Mutating a minibinder against a DUF222 domain-containing protein

The surface this binder covers is a mostly helical patch on a DUF222 domain-containing protein from Actinomycetes. It presents leucine, valine, isoleucine, alanine and phenylalanine side chains alongside charged arginines and glutamates. The binder, a 63-residue minibinder, meets it with two helices.

Target sequence: MSEVLDADVVAEGVDAMQSPASRPCGSCPYRRDVPSGVWHAEEYEKLRAYDLDIALQPHGLFQCHQTDADSEVRRLCAGWVGCHGEQLLGLRLALVRGRISETTFQAAVDYRSPVPLFSSGAEAANHGQADIAHPSPEAVKAITRISRRRSDLA

Starting binder sequence: MKKSEEEKEKKKEFIAKIIAILVDAWDVAFKNIGDKGKRKVVLKVLKFVIEEIEKYEEENDYF

The two are predicted to dock like this:
């Protein structure tokens, strides 16, 4: 067995990312079951760029601004890959740069969310931006939970 | 004052054109070729090009 060619070797000296978690984060903007208005408008606006023709998309990986204090590993965002799939330039470039292995890339491409996701960044952004001025009680609860972990959101 | 803003926009347009070529190469490697060895060759070429693009992007970012 070739010791050099064990499949899915991640490039040395790069912060490796792991496959998506089984479920998107609890306040993920791509989830249809997360209320509108949990994040700032400009955070939702960023999602639209991932609908662009792939060559025009952002080059980096999407990271929700939710800090998950229960997560000890850096993982690809499940909502992001679940919504957009393999048409993500940033995901492809992560493989090219060696931040993820081919196994991790394939796991992201094959990922299927157990909860319903929006079909595009535009749908997710439109939903998320709709009630920012008048958040529902459910949204207020989610904002409070996030604020306790992120002082910059308080 | 800002000939440099126009130059930055043209730089972005050039980079986007190169990225479009890389996307086409990706499609060849991952949608039309099932051979893992051929895909690895393509990935190494793409890595080299991306690294050169990143150097090019950085040349004027600190001025």

In the starting design, helix 1 of the binder lies against target Ile54, Ala55 and residues from Glu86 to Phe105. Helix 2 reaches target residues from Leu93 to Glu102. Every structure and every change in binding described here comes from computation, and none has been measured. Each mutant is made from the best design so far and compared with it, beginning with the starting design.

1. Glu57Met replaces a helix 2 glutamate that only grazes target His59. Given this mutation, the mutant is expected to fall short of the starting design in binding the target. The methionine rests against His59, while binder Phe30 gains contact with target Glu102 and binder Lys47 with target Val96. These added contacts do not explain the decline, a reminder that more contact need not mean a better design. Glu57 stays.

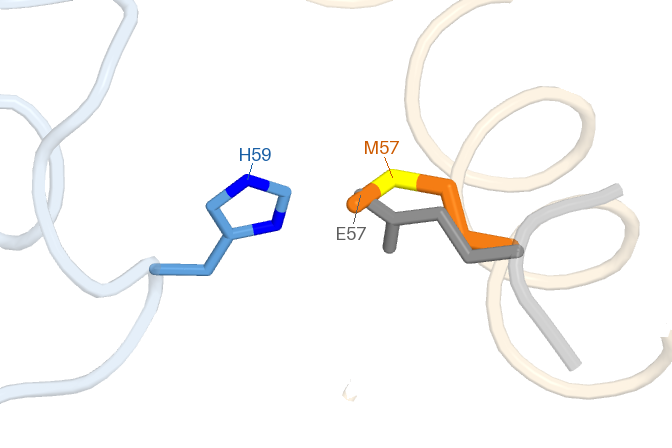
Glu57Met near target His59, with the old binder laid onto the new pose, the old side chain in gray, the new one in orange and the target residue in blue. Only one of the repeated predictions is pictured each time, with dashes for its possible hydrogen bonds; the text counts only contacts that most of the models share.

2. Trp26Tyr changes a helix 1 tryptophan that lies against target Arg92, Leu95, Val96 and Phe105. For this mutation, the model expects binding to fall steeply. The mutant cannot be placed reliably on the target, so there are no new contacts to read. Tyrosine is still aromatic, but its single ring probably covers too little of the surface that tryptophan's fused rings span. Trp26 is kept.

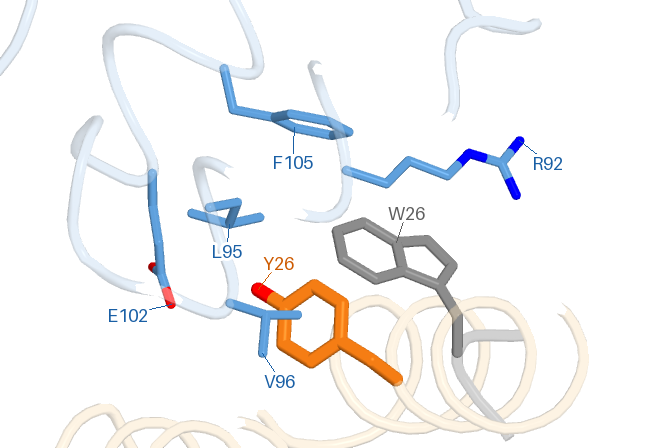
Trp26Tyr with target Arg92, Leu95, Val96, Glu102 and Phe105.

3. Phe30His alters the residue one turn further along helix 1, where phenylalanine touches target Leu95. The binder with this mutation is predicted to be a much weaker hit than the best design so far, and its position on the target becomes uncertain. Histidine is smaller and more polar than phenylalanine, which likely makes it a poor partner for a leucine. The mutation is dropped.

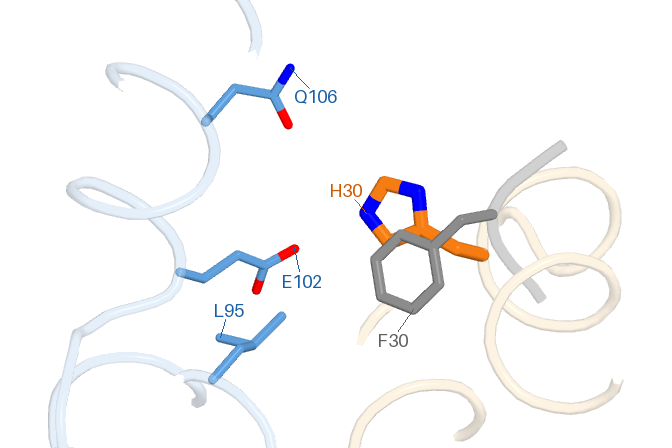
Phe30His with target Leu95, Glu102 and Gln106.

4. Lys47Leu replaces a helix 2 lysine that lightly brushes target Val96 and Arg97. Bearing this substitution, the binder is predicted to bind less strongly. Leucine settles against both residues, and binder Phe30 reaches target Phe105. However, binder Leu43 loses target Leu95, and binder Leu46 loses target Val96. The local gain may come at the cost of its neighbors' packing, and the lysine's charge may also matter. Lys47 remains.

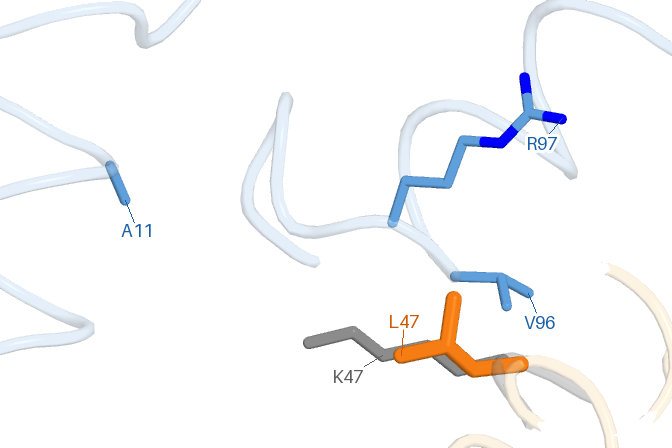
Lys47Leu with target Ala11, Val96 and Arg97.

5. Lys40Tyr changes a helix 2 lysine in marginal contact with target Glu102. If this mutation is introduced, binding is expected to weaken. The tyrosine finds no lasting partner on the target. Binder Lys47 gains packing against target Val96 and Arg97, while binder Leu43 loses its contact with Val96. One plausible reading is that a positive charge near a glutamate has been given up for a ring with nothing to rest on. Lys40 is retained.

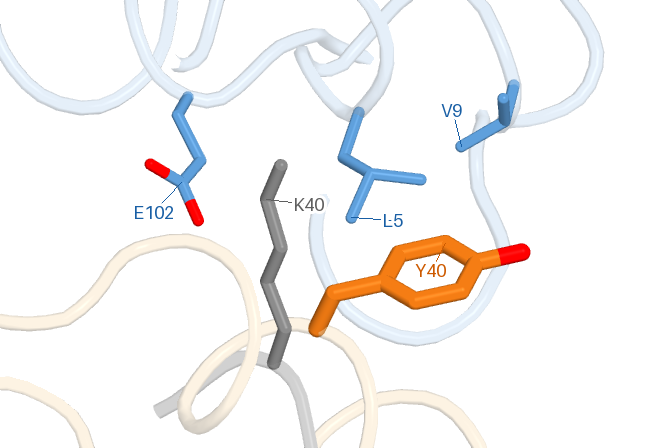
Lys40Tyr with target Leu5, Val9 and Glu102.

6. Trp26His puts histidine in place of the helix 1 tryptophan that contacts target Arg92, Leu95, Val96 and Phe105. The predicted effect on binding is strongly unfavorable, and no dependable bound arrangement emerges. Histidine and tyrosine fare alike here, which suggests that an aromatic ring alone is insufficient and that the site needs tryptophan's broad, largely nonpolar face. The starting design remains the best so far.

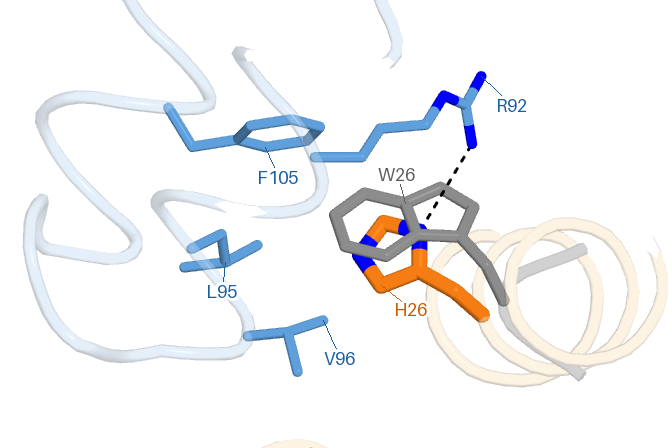
Trp26His with target Arg92, Leu95, Val96 and Phe105.

7. Leu43Tyr replaces a helix 2 leucine that sits against target Leu95 and Val96. Given this mutation, the mutant is expected to surpass the best design so far in binding by a wide margin. Tyrosine keeps those contacts and also reaches target Glu102, packing against it and forming a hydrogen bond. On helix 1, binder Trp26 gains a hydrogen bond to the backbone of target Arg92, and binder Phe30 gains contact with target Glu102 and Phe105. Tyrosine probably suits this boundary between nonpolar and charged surface because its ring does the leucine's job while its hydroxyl serves the glutamate. Leu43Tyr is carried forward.

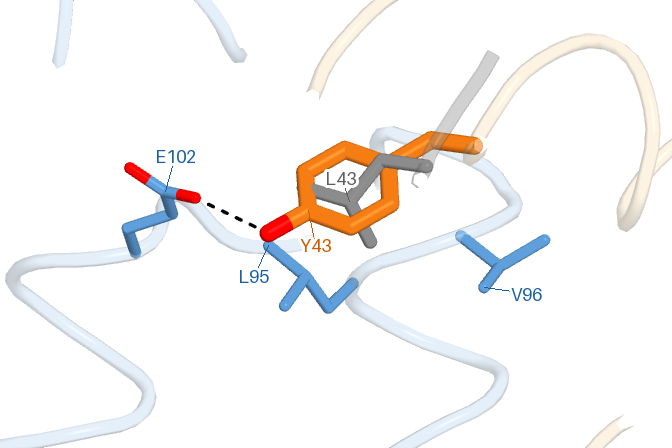
Leu43Tyr with target Leu95, Val96 and Glu102.

8. Ala16Val enlarges a helix 1 alanine that just reaches target Ala55 and Leu56. For this mutation, the model expects binding to fall far below that of the Tyr43 design. It gives no trustworthy placement for the mutant. Valine branches close to the backbone and favors helices less than alanine does, so it may crowd the target or unsettle the helix. Ala16 stays.

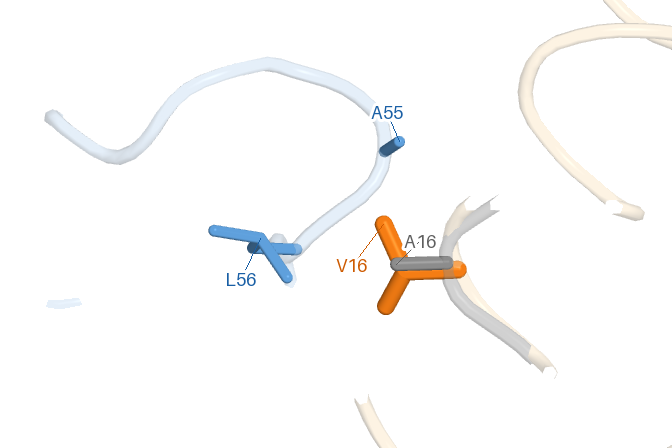
Ala16Val with target Ala55 and Leu56, the mutant laid onto the earlier design's pose.

9. Lys47Val changes the helix 2 lysine, which in the Tyr43 design lies against target Val96 and Arg97. The binder with this mutation is a weaker predicted hit than the best design so far. Valine preserves the local contacts, but binder Trp26 loses its hydrogen bond to the backbone of target Arg92 while gaining contact with Val96. Binder Lys31 loses its salt bridge to target Glu86 and also moves away from the like charge of Arg92. The cost may therefore arise from a shift in how helix 1 sits. The mutation is set aside.

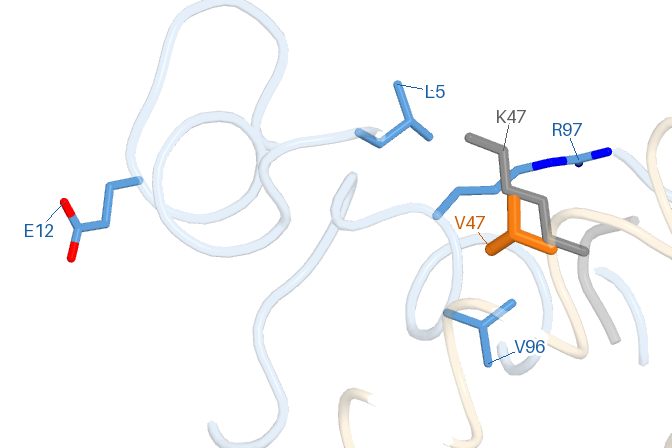
Lys47Val with target Leu5, Glu12, Val96 and Arg97.

10. Ala16Trp puts a large aromatic side chain where the helix 1 alanine skims target Ala55 and Leu56. Bearing this substitution, the binder is computed to bind far less strongly. The tryptophan does lean on Leu56, but binder Trp26 loses its hydrogen bond to target Arg92, and binder Arg39 no longer packs against target Glu102. Together with the valine result, this suggests that position 16 has little spare room and that added bulk disturbs the fit elsewhere. Alanine is kept.

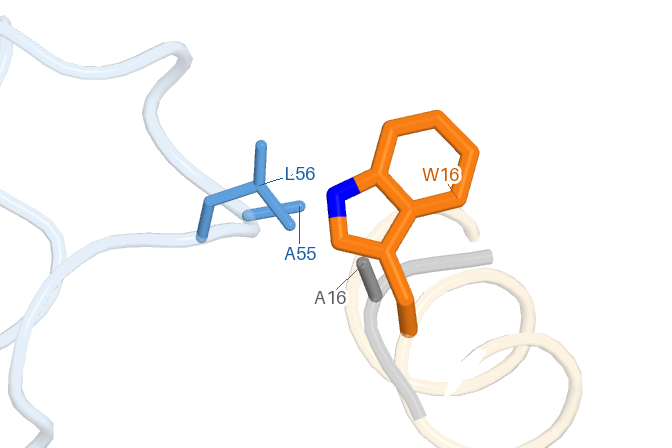
Ala16Trp with target Ala55 and Leu56.

11. Val23Ala trims a helix 1 valine that rests on target Ile54. If this mutation is introduced, binding is predicted to weaken sharply. The modelled complex is too uncertain to show new contacts. Alanine is probably too short to reach the isoleucine, leaving a gap where nonpolar surfaces previously met. Val23 remains.

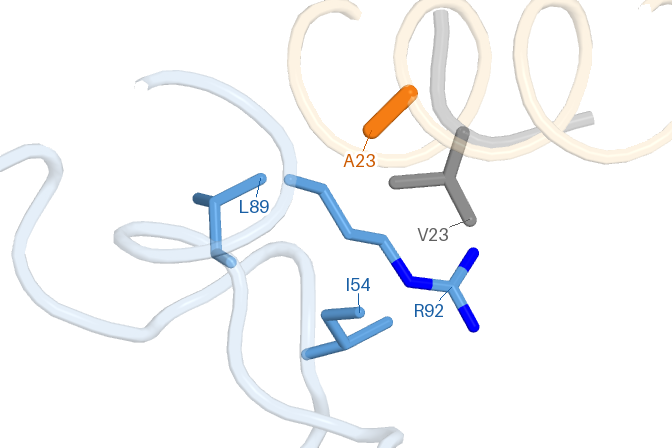
Val23Ala with target Ile54, Leu89 and Arg92, the mutant laid onto the earlier design's pose.

12. Phe30Lys replaces the helix 1 phenylalanine, which now contacts target Leu95, Glu102 and Phe105. The computed effect on binding is highly unfavorable, with no reliable position for the binder. Lysine could in principle pair with Glu102, but a flexible, charged chain is a poor substitute for a flat, nonpolar ring. As with histidine, the likely problem is lost hydrophobic packing. Phe30 is retained.

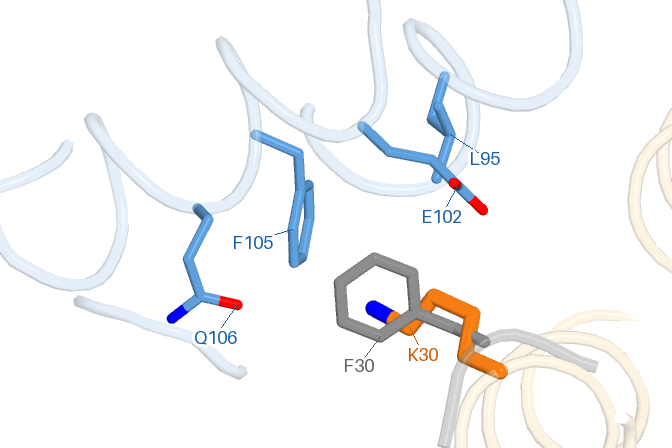
Phe30Lys with target Leu95, Glu102, Phe105 and Gln106, the mutant laid onto the earlier design's pose.

13. Val23Ile adds a carbon to the helix 1 valine that touches target Ile54. Given this mutation, the mutant is expected to roughly equal the best design so far in binding. Isoleucine keeps Ile54 and extends to target Ala55 and Leu89. Set beside the alanine result, this suggests that the position needs a minimum of nonpolar bulk, which valine already supplies. The mutation is not carried forward.

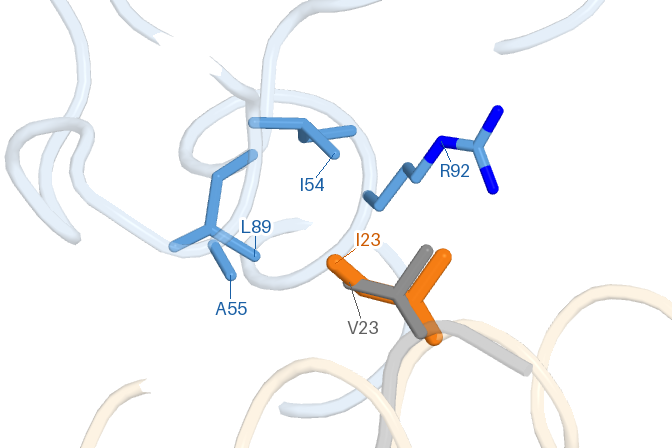
Val23Ile with target Ile54, Ala55, Leu89 and Arg92.

14. Lys47Asp reverses the charge of the helix 2 residue lying against target Val96 and Arg97. For this mutation, the model expects binding to fall. Aspartate touches the same residues but forms no salt bridge with Arg97. Binder Trp26 loses its hydrogen bond to target Arg92, and binder Lys31 moves away from that arginine. Since leucine, valine and aspartate all do worse here, lysine's length or positive charge may help to seat the binder, although the local contacts do not show how. Lys47 stays.

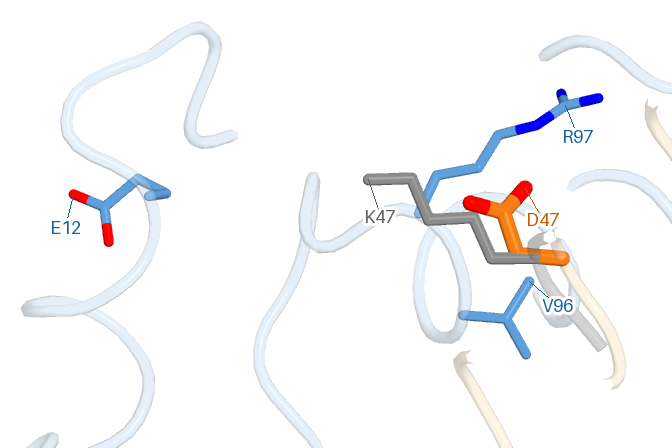
Lys47Asp with target Glu12, Val96 and Arg97.

15. Arg39Pro replaces a helix 2 arginine that packs against target Glu102 and forms a salt bridge with it. The binder with this mutation is predicted to be a far weaker hit than the best design so far. Proline makes no consistent contact with the target. Binder Phe30 loses target Leu95 and Glu102, and binder Trp26 loses its hydrogen bond to target Arg92. New contacts from Trp26 to target Val96 and from binder Leu46 to target Leu93 do not compensate. Both the missing salt bridge and proline's tendency to distort helices could contribute, and this mutant cannot separate them. Arg39 is kept.

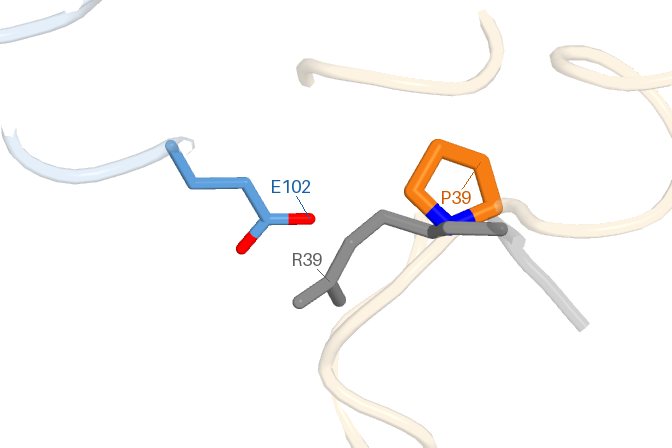
Arg39Pro with target Glu102.

16. Asp27Ser changes a helix 1 aspartate that forms a salt bridge with target Arg92. Bearing this substitution, the binder is expected to bind much less strongly, and the model cannot settle on how it docks. Serine is short and uncharged, so it cannot replace the ion pair. That pair may also steady Arg92 where binder Trp26 lies against it. Asp27 remains.

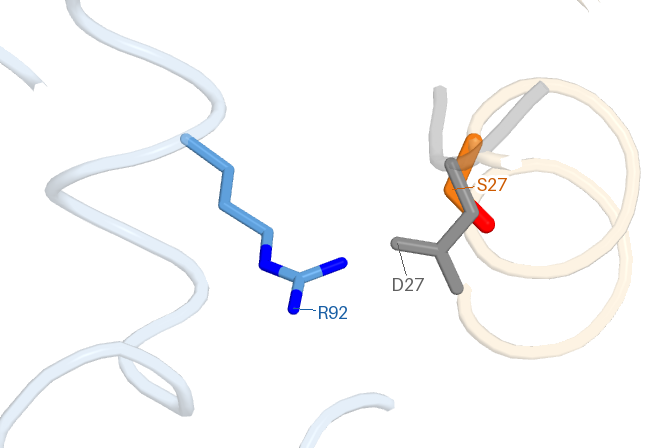
Asp27Ser with target Arg92, the mutant laid onto the earlier design's pose.

17. Leu46Ile swaps a helix 2 leucine that contacts target Val96 for its isomer. If this mutation is introduced, binding is predicted to improve. Isoleucine still rests on Val96, while binder Arg39 loses its packing against target Glu102 but keeps the salt bridge. The contacts do not account for the gain, though the different branching may offer a subtly better fit. Leu46Ile is carried forward.

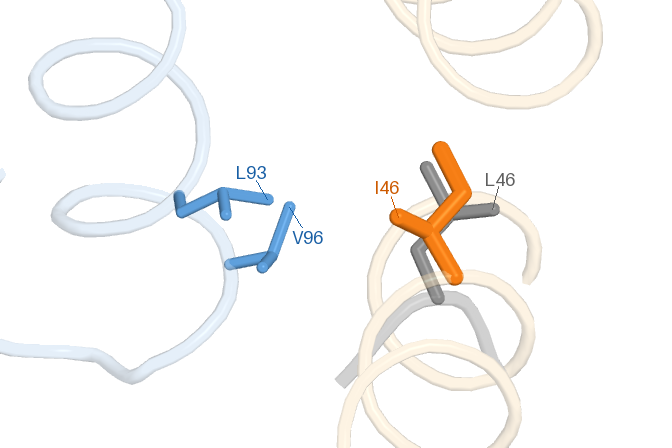
Leu46Ile with target Leu93 and Val96.

The best design overall carries Leu43Tyr and Leu46Ile. Its interface is modelled with confidence, and it is predicted to bind far better than the starting design.

Final binder sequence: MKKSEEEKEKKKEFIAKIIAILVDAWDVAFKNIGDKGKRKVVYKVIKFVIEEIEKYEEENDYF

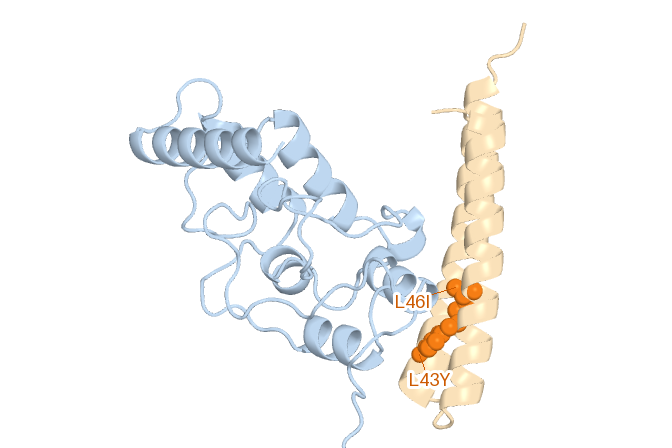
The whole final complex, with the target in pale blue, the binder in pale orange and the side chains changed by Leu43Tyr and Leu46Ile as orange spheres.

Against this target, the predictions favor a binder that covers the nonpolar surface and pairs with the charges beside it. On binder helix 1, that means tryptophan at position 26, lying against target Arg92, Leu95 and Phe105 and hydrogen bonding to the Arg92 backbone. It also means aspartate at 27 for the same arginine, a nonpolar ring at 30, valine or isoleucine at 23 for target Ile54, and a small residue at 16.

On binder helix 2, the largest predicted gain comes from tyrosine at 43, which spans target Leu95, Val96 and Glu102. Isoleucine is preferred to leucine at 46, arginine at 39 pairs with Glu102, and the lysines at 40 and 47 outperform every replacement tried. Binder Ile19, Ile50 and Glu54 also contact the target, but their preferences are untested.

The predictions argue against smaller side chains at binder positions 23 and 26, polar ones at 30, added bulk at 16, proline at 39 and loss of the charge at 27. They also discourage adding nonpolar contact for its own sake, as at 47 and 57. What they reward most is a side chain that preserves the existing packing while reaching a polar partner on the target.